The target was a DUF192 domain-containing protein.

Target sequence: MATQKPNRFYVYNTTRETFVATEAKLADGYVSRLVGLLGKTRRWARPGQGLWIVPSHGVHTIGMLFAIDLVFLDRDGRVVHTEEYVRPFRISRVTLKAQSVLELPPYTVFRSGTQVGDRLEIGKVDGRPGVTMDDRAPAR

Starting minibinder sequence: MKTTYIASFGLKVTLEFDDDEVVVVSLNGSDEKLDSKELDEALDEMGVSPANKLEVYLRVLEFADANS

The two are predicted to dock like this:
């Protein structure tokens, strides 16, 4: 019996007027490095799914079972870097310009038209006001 | 800023920032300048196991955190 869903976030590209994700999960950057997406099936990587890792300057894909897209965000929700179709057993670019990273199903960057410089809005699906980063993001 | 460490399997790695990006500037004492993708390729060419790649990648990510 499912008694409660974890918090879910929408990710909307306000520049392109497209959704990047409709039910992304939030993950702590330190825990995500150790656990990653181990054991996830292709079904987890369906359109609308995603993982928003905060804080993060980059990610690894050791233990992944499928390729993913990556979108790197600064503190204001602006896209600073993207990587498409990152295969398992890799590390992404690691840059201090990024304050969080979205791990997304493959081809999400293409489908959403997301490009460096775009602004993303991230908010809770339950109707709470959207934020660029959650309250746990590092202070400036 | 540079940090050198020796992985548990004996690989010596020196990390530095090139602007805001982490790069490898020495690998087993050899001068390099490898971005993350080139590091992936180098580790694969050396036959480094997935578990040992994870160790290296975690140190790269920790280096960025320590200097952010």
């Amino acid at each position: 019996m499912a008694t409660q869903k974890p918090n879910r976030f929408y990710v909307y590209n306000t520049t392109r007027e497209t959704f990047v994700a409709t039910e992304a999960k939030l993950a702590d950057g330190y825990v995500s490095r150790l656990v990653g997406l181990l054991g996830k099936t292709r079904r987890w990587a369906r359109p609308g799914q995603g993982l928003w890792i905060v804080p993060s300057h980059g990610v690894h894909t050791i233990g992944m079972l499928f390729a993913i897209d990556l979108v790197f965000l600064d503190r204001d929700g602006r896209v600073v870097h993207t990587e498409e179709y990152v295969r398992p057993f890799r590390i992404s670019r690691v840059t201090l310009k990024a304050q969080s990273v979205l791990e997304l199903p493959p081809y999400t960057v293409f489908r959403s038209g997301t490009q460096v410089g775009d602004r993303l809005e991230i908010g809770k699906v339950d109707g709470r006001p959207g934020v660029t980063m959650d309250d746990r993001a590092p202070a400036r | 800023m540079k940090t050198t460490y020796i992985a548990s399997f004996g690989l010596k790695v020196t990390l530095e920032f090139d602007d805001d990006e982490v790069v490898v500037v020495s690998l087993n004492g050899s001068d390099e300048k490898l971005d993350s993708k080139e590091l992936d390729e180098a580790l694969d060419e050396m036959g480094v196991s997935p578990a040992n790649k994870l160790e290296v990648y975690l140190r790269v990510l920790e280096f960025a955190d320590a200097n952010s």

Every structure and every effect on binding described here came from computation, not experiment.

## Mutant 1: P50F+A64H

Both substitutions enlarged small residues on the binder's second helix, where Pro50 rested on the target's Phe89 and Ala64 on its His57. The predicted change in binding was a large decrease, so the starting design remained the current lead. The mutant could not be placed reliably on the target, leaving no contacts to show which substitution was responsible.

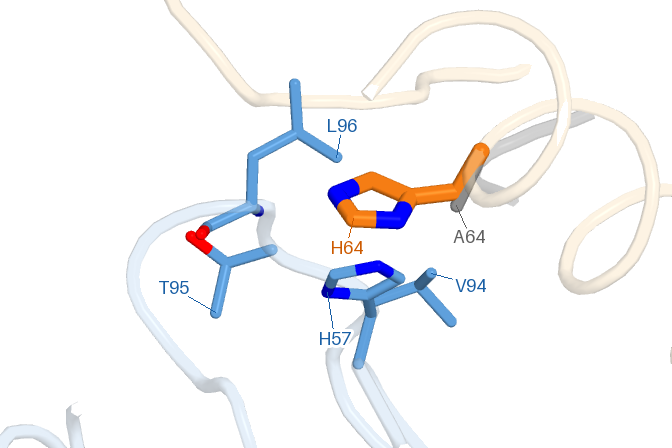
A64H laid onto the earlier design's pose, with the old side chain gray, the new one orange, and target residues His57, Val94, Thr95 and Leu96 blue. Throughout, dashed lines are the polar contacts of just the one model drawn; the text follows the consensus of the predictions, so the two can differ.

## Mutant 2: D44M+L61Y

Asp44, on the binder's first helix, formed a salt bridge with target Arg90, while Leu61, on the second, touched target Arg33, Gly58, Ile91 and Val94. Calculations indicated that the pair strongly disfavored complex formation. Met44 still touched Arg90, and Tyr61 traded Val94 for backbone hydrogen bonds to target Val59 and His60. The lost charge pair, the bulkier ring or both may have outweighed those bonds.

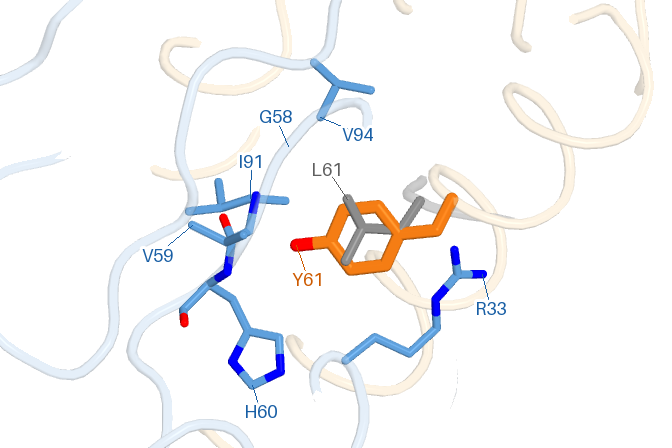
L61Y with target residues Arg33, Gly58, Val59, His60, Ile91 and Val94.

## Mutant 3: P50L

Leucine replaced the binder's Pro50, which lay against target Phe89. With this substitution, the binder was expected to bind worse. Leu50 touched the same ring, so the contacts did not explain the loss. Proline often suits the start of a helix and may have helped shape this one.

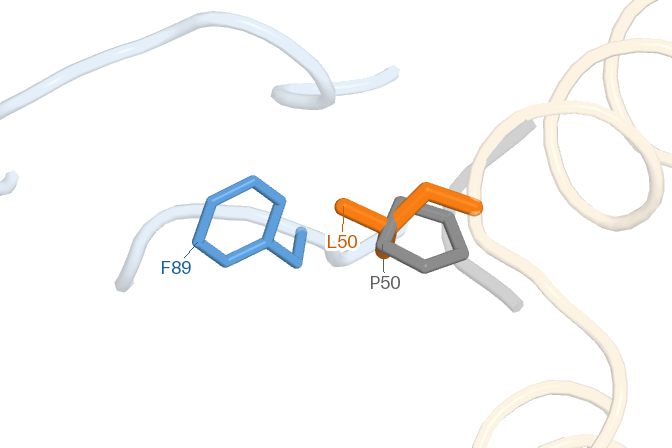
P50L beside target Phe89.

## Mutant 4: Y57L

Tyr57 reached from the binder's second helix to the target's His60, Ile62, Arg90 and Ile91. Placed in the current lead, Y57L shifted predicted binding unfavorably. Leucine kept the two isoleucines but lost His60 and Arg90, and binder Val60 came away from Ile91. The shorter, branched side chain probably covered too little of this patch.

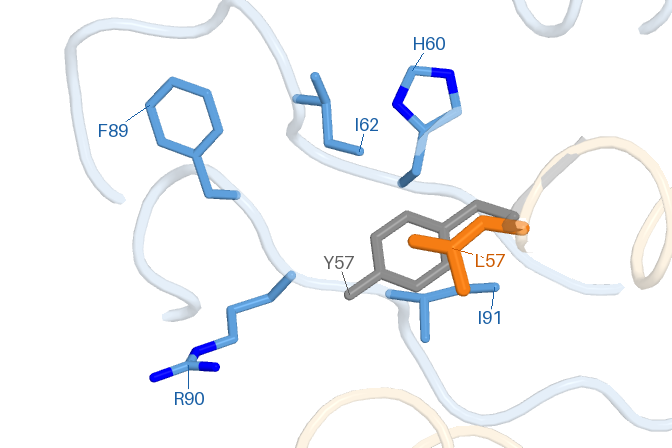
Y57L with target residues His60, Ile62, Phe89, Arg90 and Ile91.

## Mutant 5: Y57Q

The same binder tyrosine, spanning target His60, Ile62, Arg90 and Ile91, became glutamine. The mutant's modelled engagement with the target faded sharply. No dependable bound structure emerged, but a polar amide was plausibly a poor partner for two hydrophobic isoleucines.

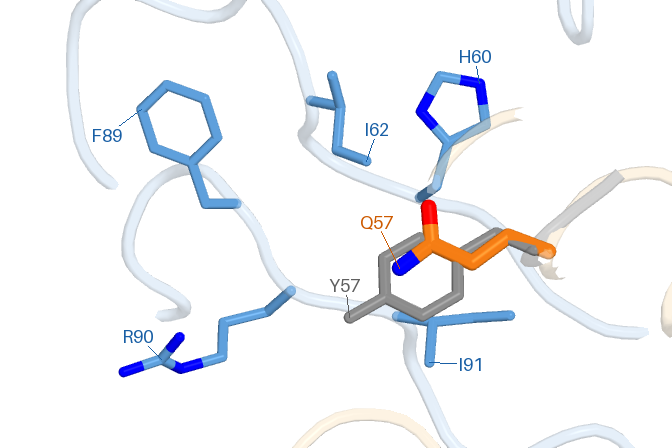
Y57Q shown against target His60, Ile62, Phe89, Arg90 and Ile91.

## Mutant 6: P50V+L61W

Valine replaced binder Pro50, next to target Phe89, and tryptophan replaced binder Leu61, which sat among target Arg33, Gly58, Ile91 and Val94. Carrying both, the binder was predicted to bind far less readily. Its position on the target was uncertain. As with tyrosine, a large ring at position 61 may have crowded the site, though neither was tested alone.

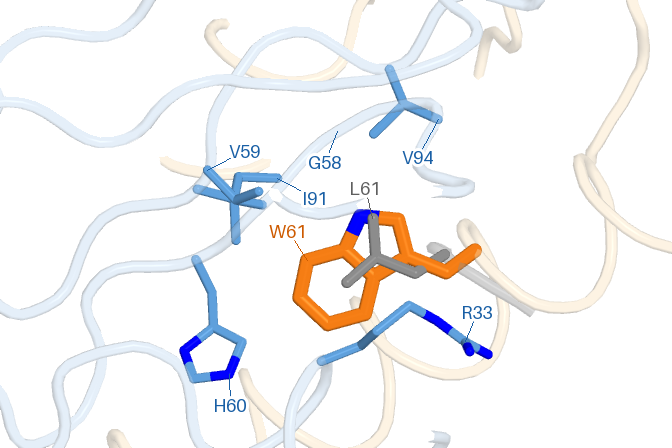
L61W with target residues Arg33, Gly58, Val59, His60, Ile91 and Val94.

## Mutant 7: A64V

This substitution added two methyl groups to binder Ala64, which touched target His57. The computed effect on binding was a steep drop. Val64 still met His57, but binder Val22 lost its backbone hydrogen bond with target Val94, and binder Tyr57 lost target Ile62. Valine is bulkier than alanine and less comfortable in a helix, so it may have disturbed how the whole binder sat.

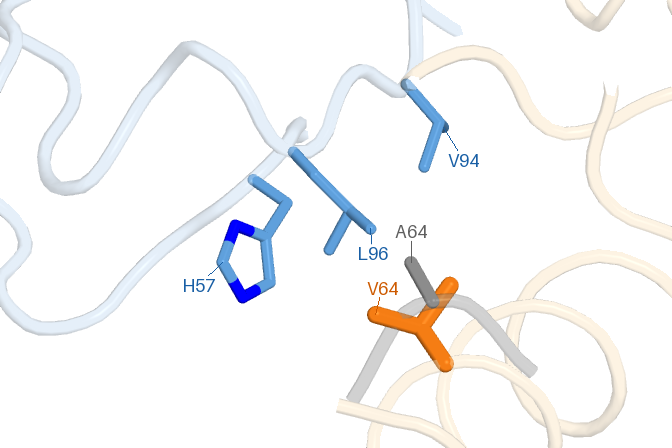
A64V with target residues His57, Val94 and Leu96.

## Mutant 8: E21L

Glu21, on the binder's third strand, lay along target Arg93 and formed a salt bridge with it. Calculations indicated that E21L favored complex formation, and this mutant became the current lead. Leu21 stayed against Arg93, which now paired with binder Asp35, while binder Lys37 gained contacts with target Glu83 and Arg93. Leucine probably suited the arginine's hydrocarbon stem, with another acid available to balance the charge.

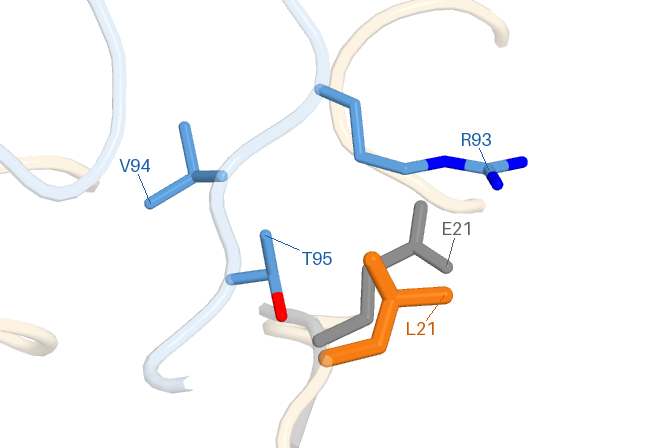
E21L with target residues Arg93, Val94 and Thr95.

## Mutant 9: E41F

Glu41, on the binder's first helix, only grazed target Arg90. With phenylalanine there, the binder was expected to bind about equally well, and the substitution was not kept. Phe41 made no lasting contact with the target, suggesting that this position lay too far out to matter much.

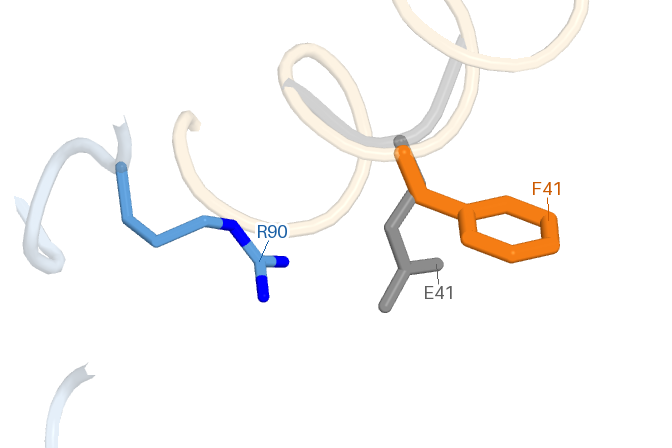
E41F with target Arg90.

## Mutant 10: D65Y

Asp65, late in the binder's second helix, formed a salt bridge with target Arg33. Placed in the current lead, D65Y left predicted binding about where it was and was not carried forward. Tyr65 touched target Arg33, Pro55 and His57 and hydrogen-bonded to the Pro55 backbone. These contacts may have roughly repaid the lost salt bridge.

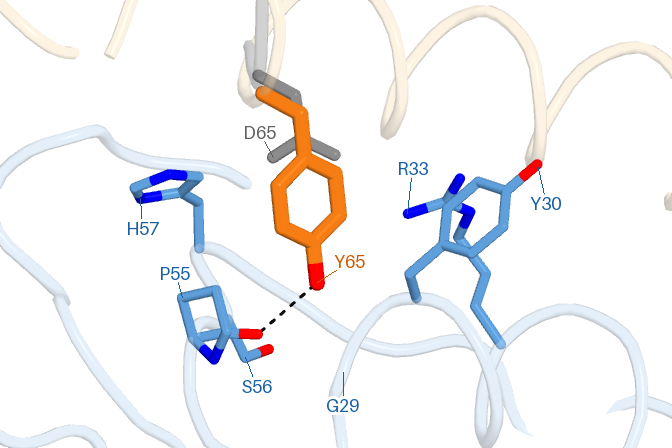
D65Y with target residues including Tyr30, Arg33, Pro55 and His57.

## Mutant 11: V60I

Val60, on the binder's second helix, rested on target Ile91 and Val94. With isoleucine in its place, modelled engagement strengthened, and V60I joined E21L in the current lead. Ile60 kept both partners, although binder Ser36 lost hydrogen bonds to the target backbone. The extra carbon probably filled this hydrophobic patch more snugly.

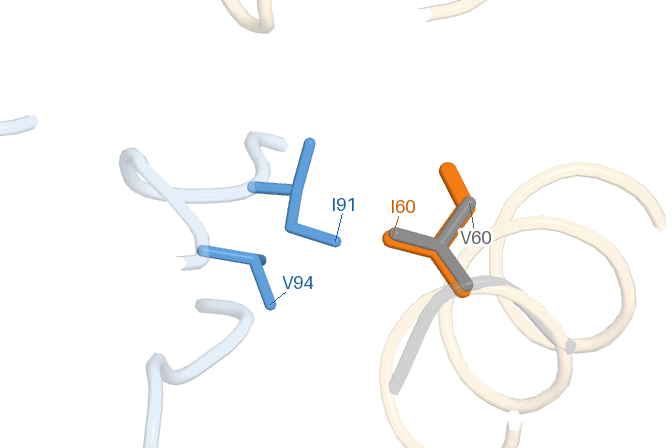
V60I with target residues Ile91 and Val94.

## Mutant 12: D20Y+E62D

Asp20, in a binder loop, hydrogen-bonded through its backbone to target Thr95 and Leu96 and touched Leu96 and Lys97. Glu62, on the binder's second helix, only brushed target Arg33. With both substitutions, the binder was predicted to bind less readily.

Asp62 gained a salt bridge with Arg33, and Tyr20 lay on target Arg93 and Thr95. The strand pairing slipped by one residue, with binder Leu21 replacing Val22 opposite target Val94. That slip may have cost more than the salt bridge returned.

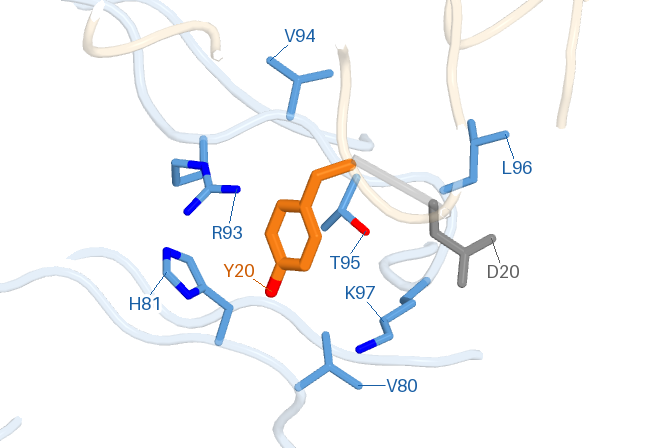
D20Y with target residues including Arg93, Val94, Thr95, Leu96 and Lys97.

## Mutant 13: D40W

Asp40, on the binder's first helix, touched target Arg90 and hydrogen-bonded to the backbone of target Ile91. The predicted result of D40W was a large decrease in binding. Trp40 reached target Ile62 and Ile91 and bonded to the Phe89 backbone instead, while binder Asp44 lost its salt bridge and binder Pro50 lost Phe89. The large ring apparently made room for itself at its neighbors' expense.

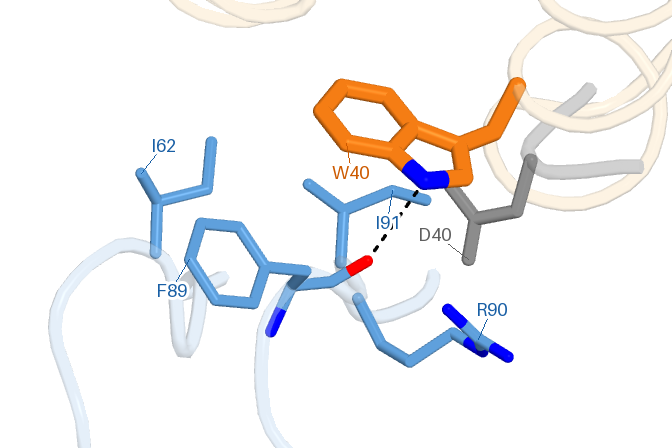
D40W with target residues Ile62, Phe89, Arg90 and Ile91.

## Mutant 14: Y57W+S68I

In the current lead, Tyr57 covered target His60, Ile62, Arg90 and Ile91 and also hydrogen-bonded to the Phe89 backbone. The binder's terminal Ser68 hydrogen-bonded to target His57. Calculations indicated that the two substitutions strongly disfavored the complex.

Trp57 left Ile62, Phe89 and Arg90 for target Gly58, Val59, Val94 and the Arg33 backbone. Ile68 touched target His57 and Leu96 but lacked serine's hydrogen bond. Either the relocated ring or the missing hydroxyl at position 68 could have contributed.

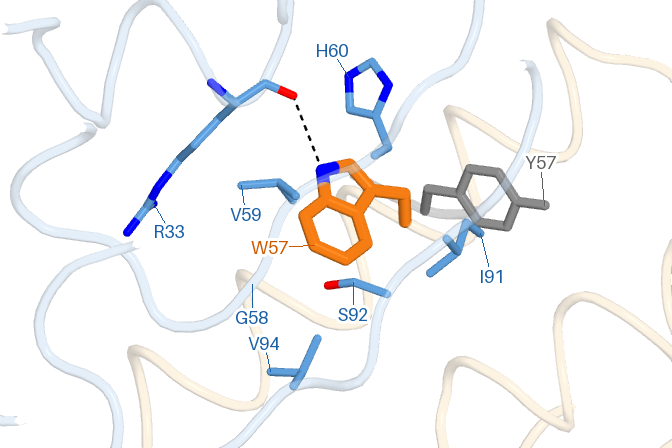
Y57W with target residues including Arg33, Gly58, Val59, His60, Ile91 and Val94.

## Mutant 15: Y57M

Methionine next replaced binder Tyr57 in its site among target His60, Ile62, Phe89, Arg90 and Ile91. The binder was expected to bind about as well as before, and the current lead kept its tyrosine. Met57 touched target Val59, His60, Ile91 and Val94, while binder Ser36 regained hydrogen bonds and binder Asp44 lost its salt bridge. A long, flexible, nonpolar chain seemed able to find alternative packing that leucine and glutamine had not.

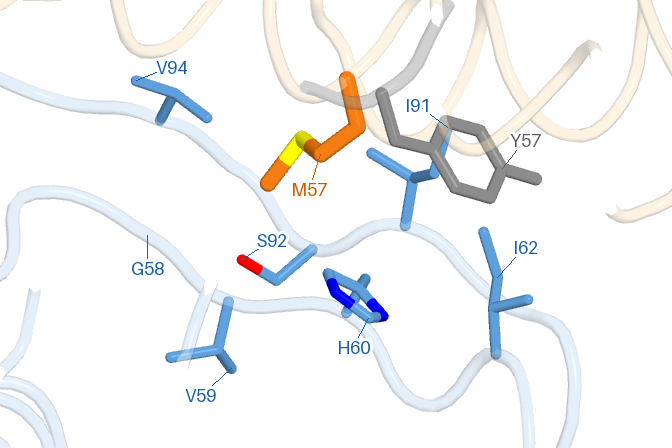
Y57M with target residues including Val59, His60, Ile62, Ile91 and Val94.

## Mutant 16: D65Y

Tyrosine again replaced binder Asp65, the salt-bridge partner of target Arg33, now with V60I present. In this current lead, it shifted predicted binding unfavorably. Tyr65 touched only target Pro55, and binder Leu58 also lost Arg33. This time the ring apparently found too little contact to repay the salt bridge, a reminder that a substitution's effect can depend on its background.

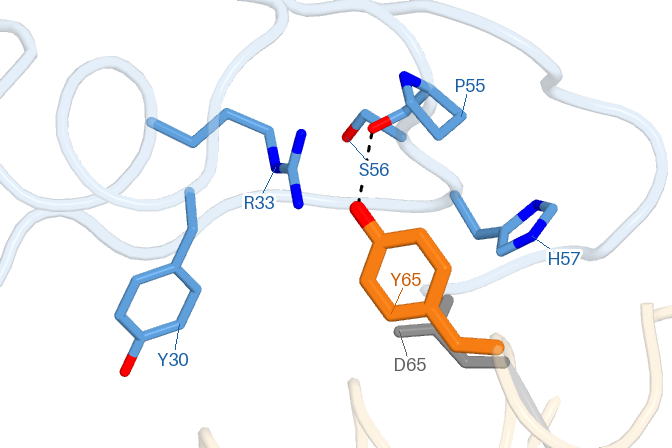
D65Y with target residues Tyr30, Arg33, Pro55, Ser56 and His57.

## Mutant 17: D40Q

Binder Asp40, which touched target Arg90 and bonded to the Ile91 backbone, became the longer, neutral glutamine. Modelled engagement with the target weakened. Gln40 kept both contacts, but binder Lys53 lost its hydrogen bond to the backbone of target Phe89. The extra length may have unsettled this cluster of polar interactions.

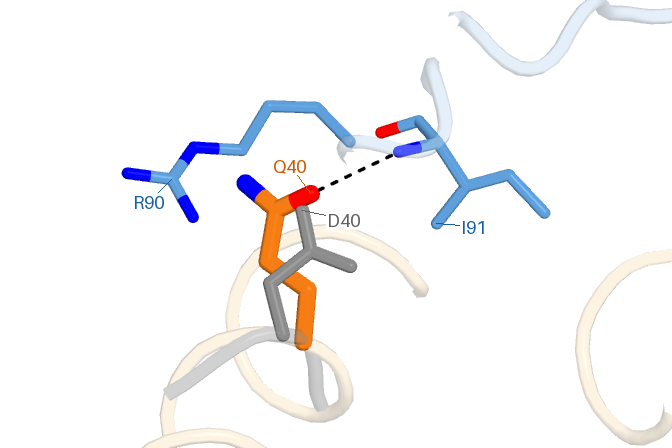
D40Q with target residues Arg90 and Ile91.

## Mutant 18: P50W

Tryptophan replaced binder Pro50 beside target Phe89. So modified, the binder was predicted to bind much as before, and proline was retained. Trp50 kept Phe89 and also reached target Ile62. That added contact, which leucine had not made, may have offset the loss of proline.

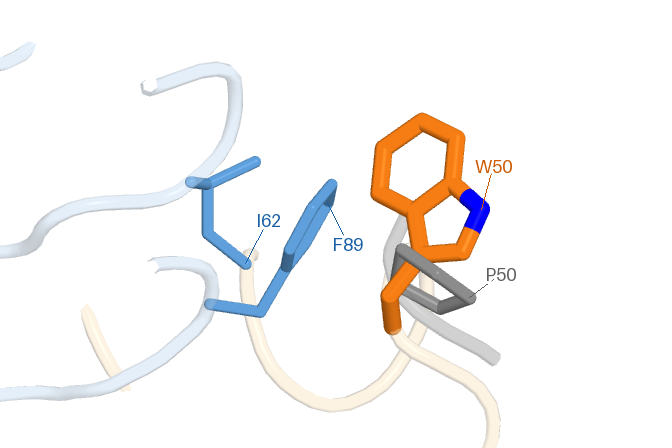
P50W with target residues Ile62 and Phe89.

## Mutant 19: D20N+D40N

Two binder aspartates became asparagines, similar in size but uncharged. Asp20 had contacted target Thr95, Leu96 and Lys97, and Asp40 had contacted target Arg90 and the Ile91 backbone. The predicted change in binding was an increase, and both substitutions entered the current lead.

Asn40 kept the aspartate's contacts, whereas Asn20 only skimmed Thr95 and Lys97. The strand pairing moved by one residue, in the opposite direction from mutant 12. Binder Leu21 took over the hydrogen bonds to Thr95 and Leu96 and lay against Leu96, binder Val22 met target Arg93, and binder Val23 paired with target Val94. Setting leucine against leucine may have helped, but neither substitution was tested alone.

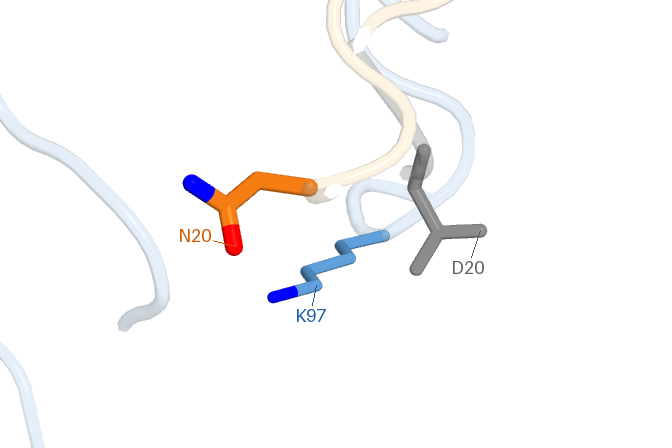
D20N with target Lys97, the old binder laid onto the new pose.

## The resulting design

The best design overall was mutant 19, carrying D20N+E21L+D40N+V60I. It was predicted to bind far better than the starting design, and its interface was modelled with confidence.

Final sequence: MKTTYIASFGLKVTLEFDDNLVVVVSLNGSDEKLDSKELNEALDEMGVSPANKLEVYLRILEFADANS

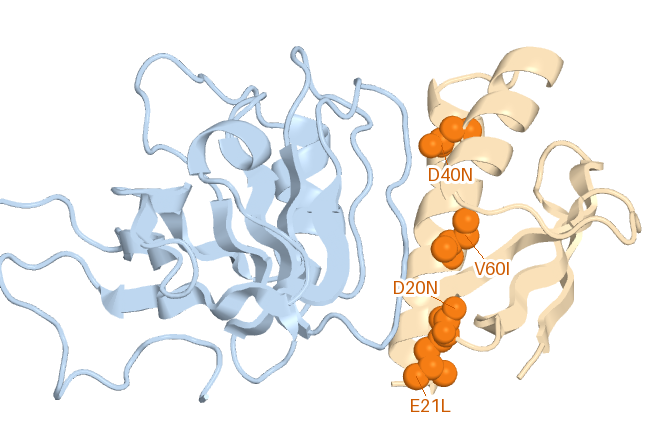
The whole final complex, with the target pale blue, the binder pale orange, and side chains that differ from the start as orange spheres.

## What the target wanted

The predictions favored a closely fitted hydrophobic face on the binder's second helix, laid across the target's loops. Binder Leu54, Tyr57, Ile60 and Leu61 together covered target His60, Ile62, Ile91 and Val94. Position 57 did best with tyrosine or methionine and poorly with leucine or glutamine, position 60 preferred isoleucine to valine, and position 64 did best as alanine. At position 50, beside target Phe89, proline and tryptophan were comparable. Aromatic rings at position 61 looked risky, though they appeared only in double mutants.

Along the binder's third strand, the predictions favored nonpolar residues at positions 21 to 23, with backbone hydrogen bonds to target Val94 and Leu96. Both mutants that altered position 20 shifted this pairing, with opposite outcomes, so the whole strand deserved a look after any change there.

Around that core, the predictions favored a short polar side chain at binder position 40, bonded to the target's Ile91 backbone, over glutamine or tryptophan. Binder Asp44 and Asp65 remained paired with target Arg90 and Arg33, and no mutant that replaced either did better. The main thing to avoid was bulk that won new contacts by displacing existing ones.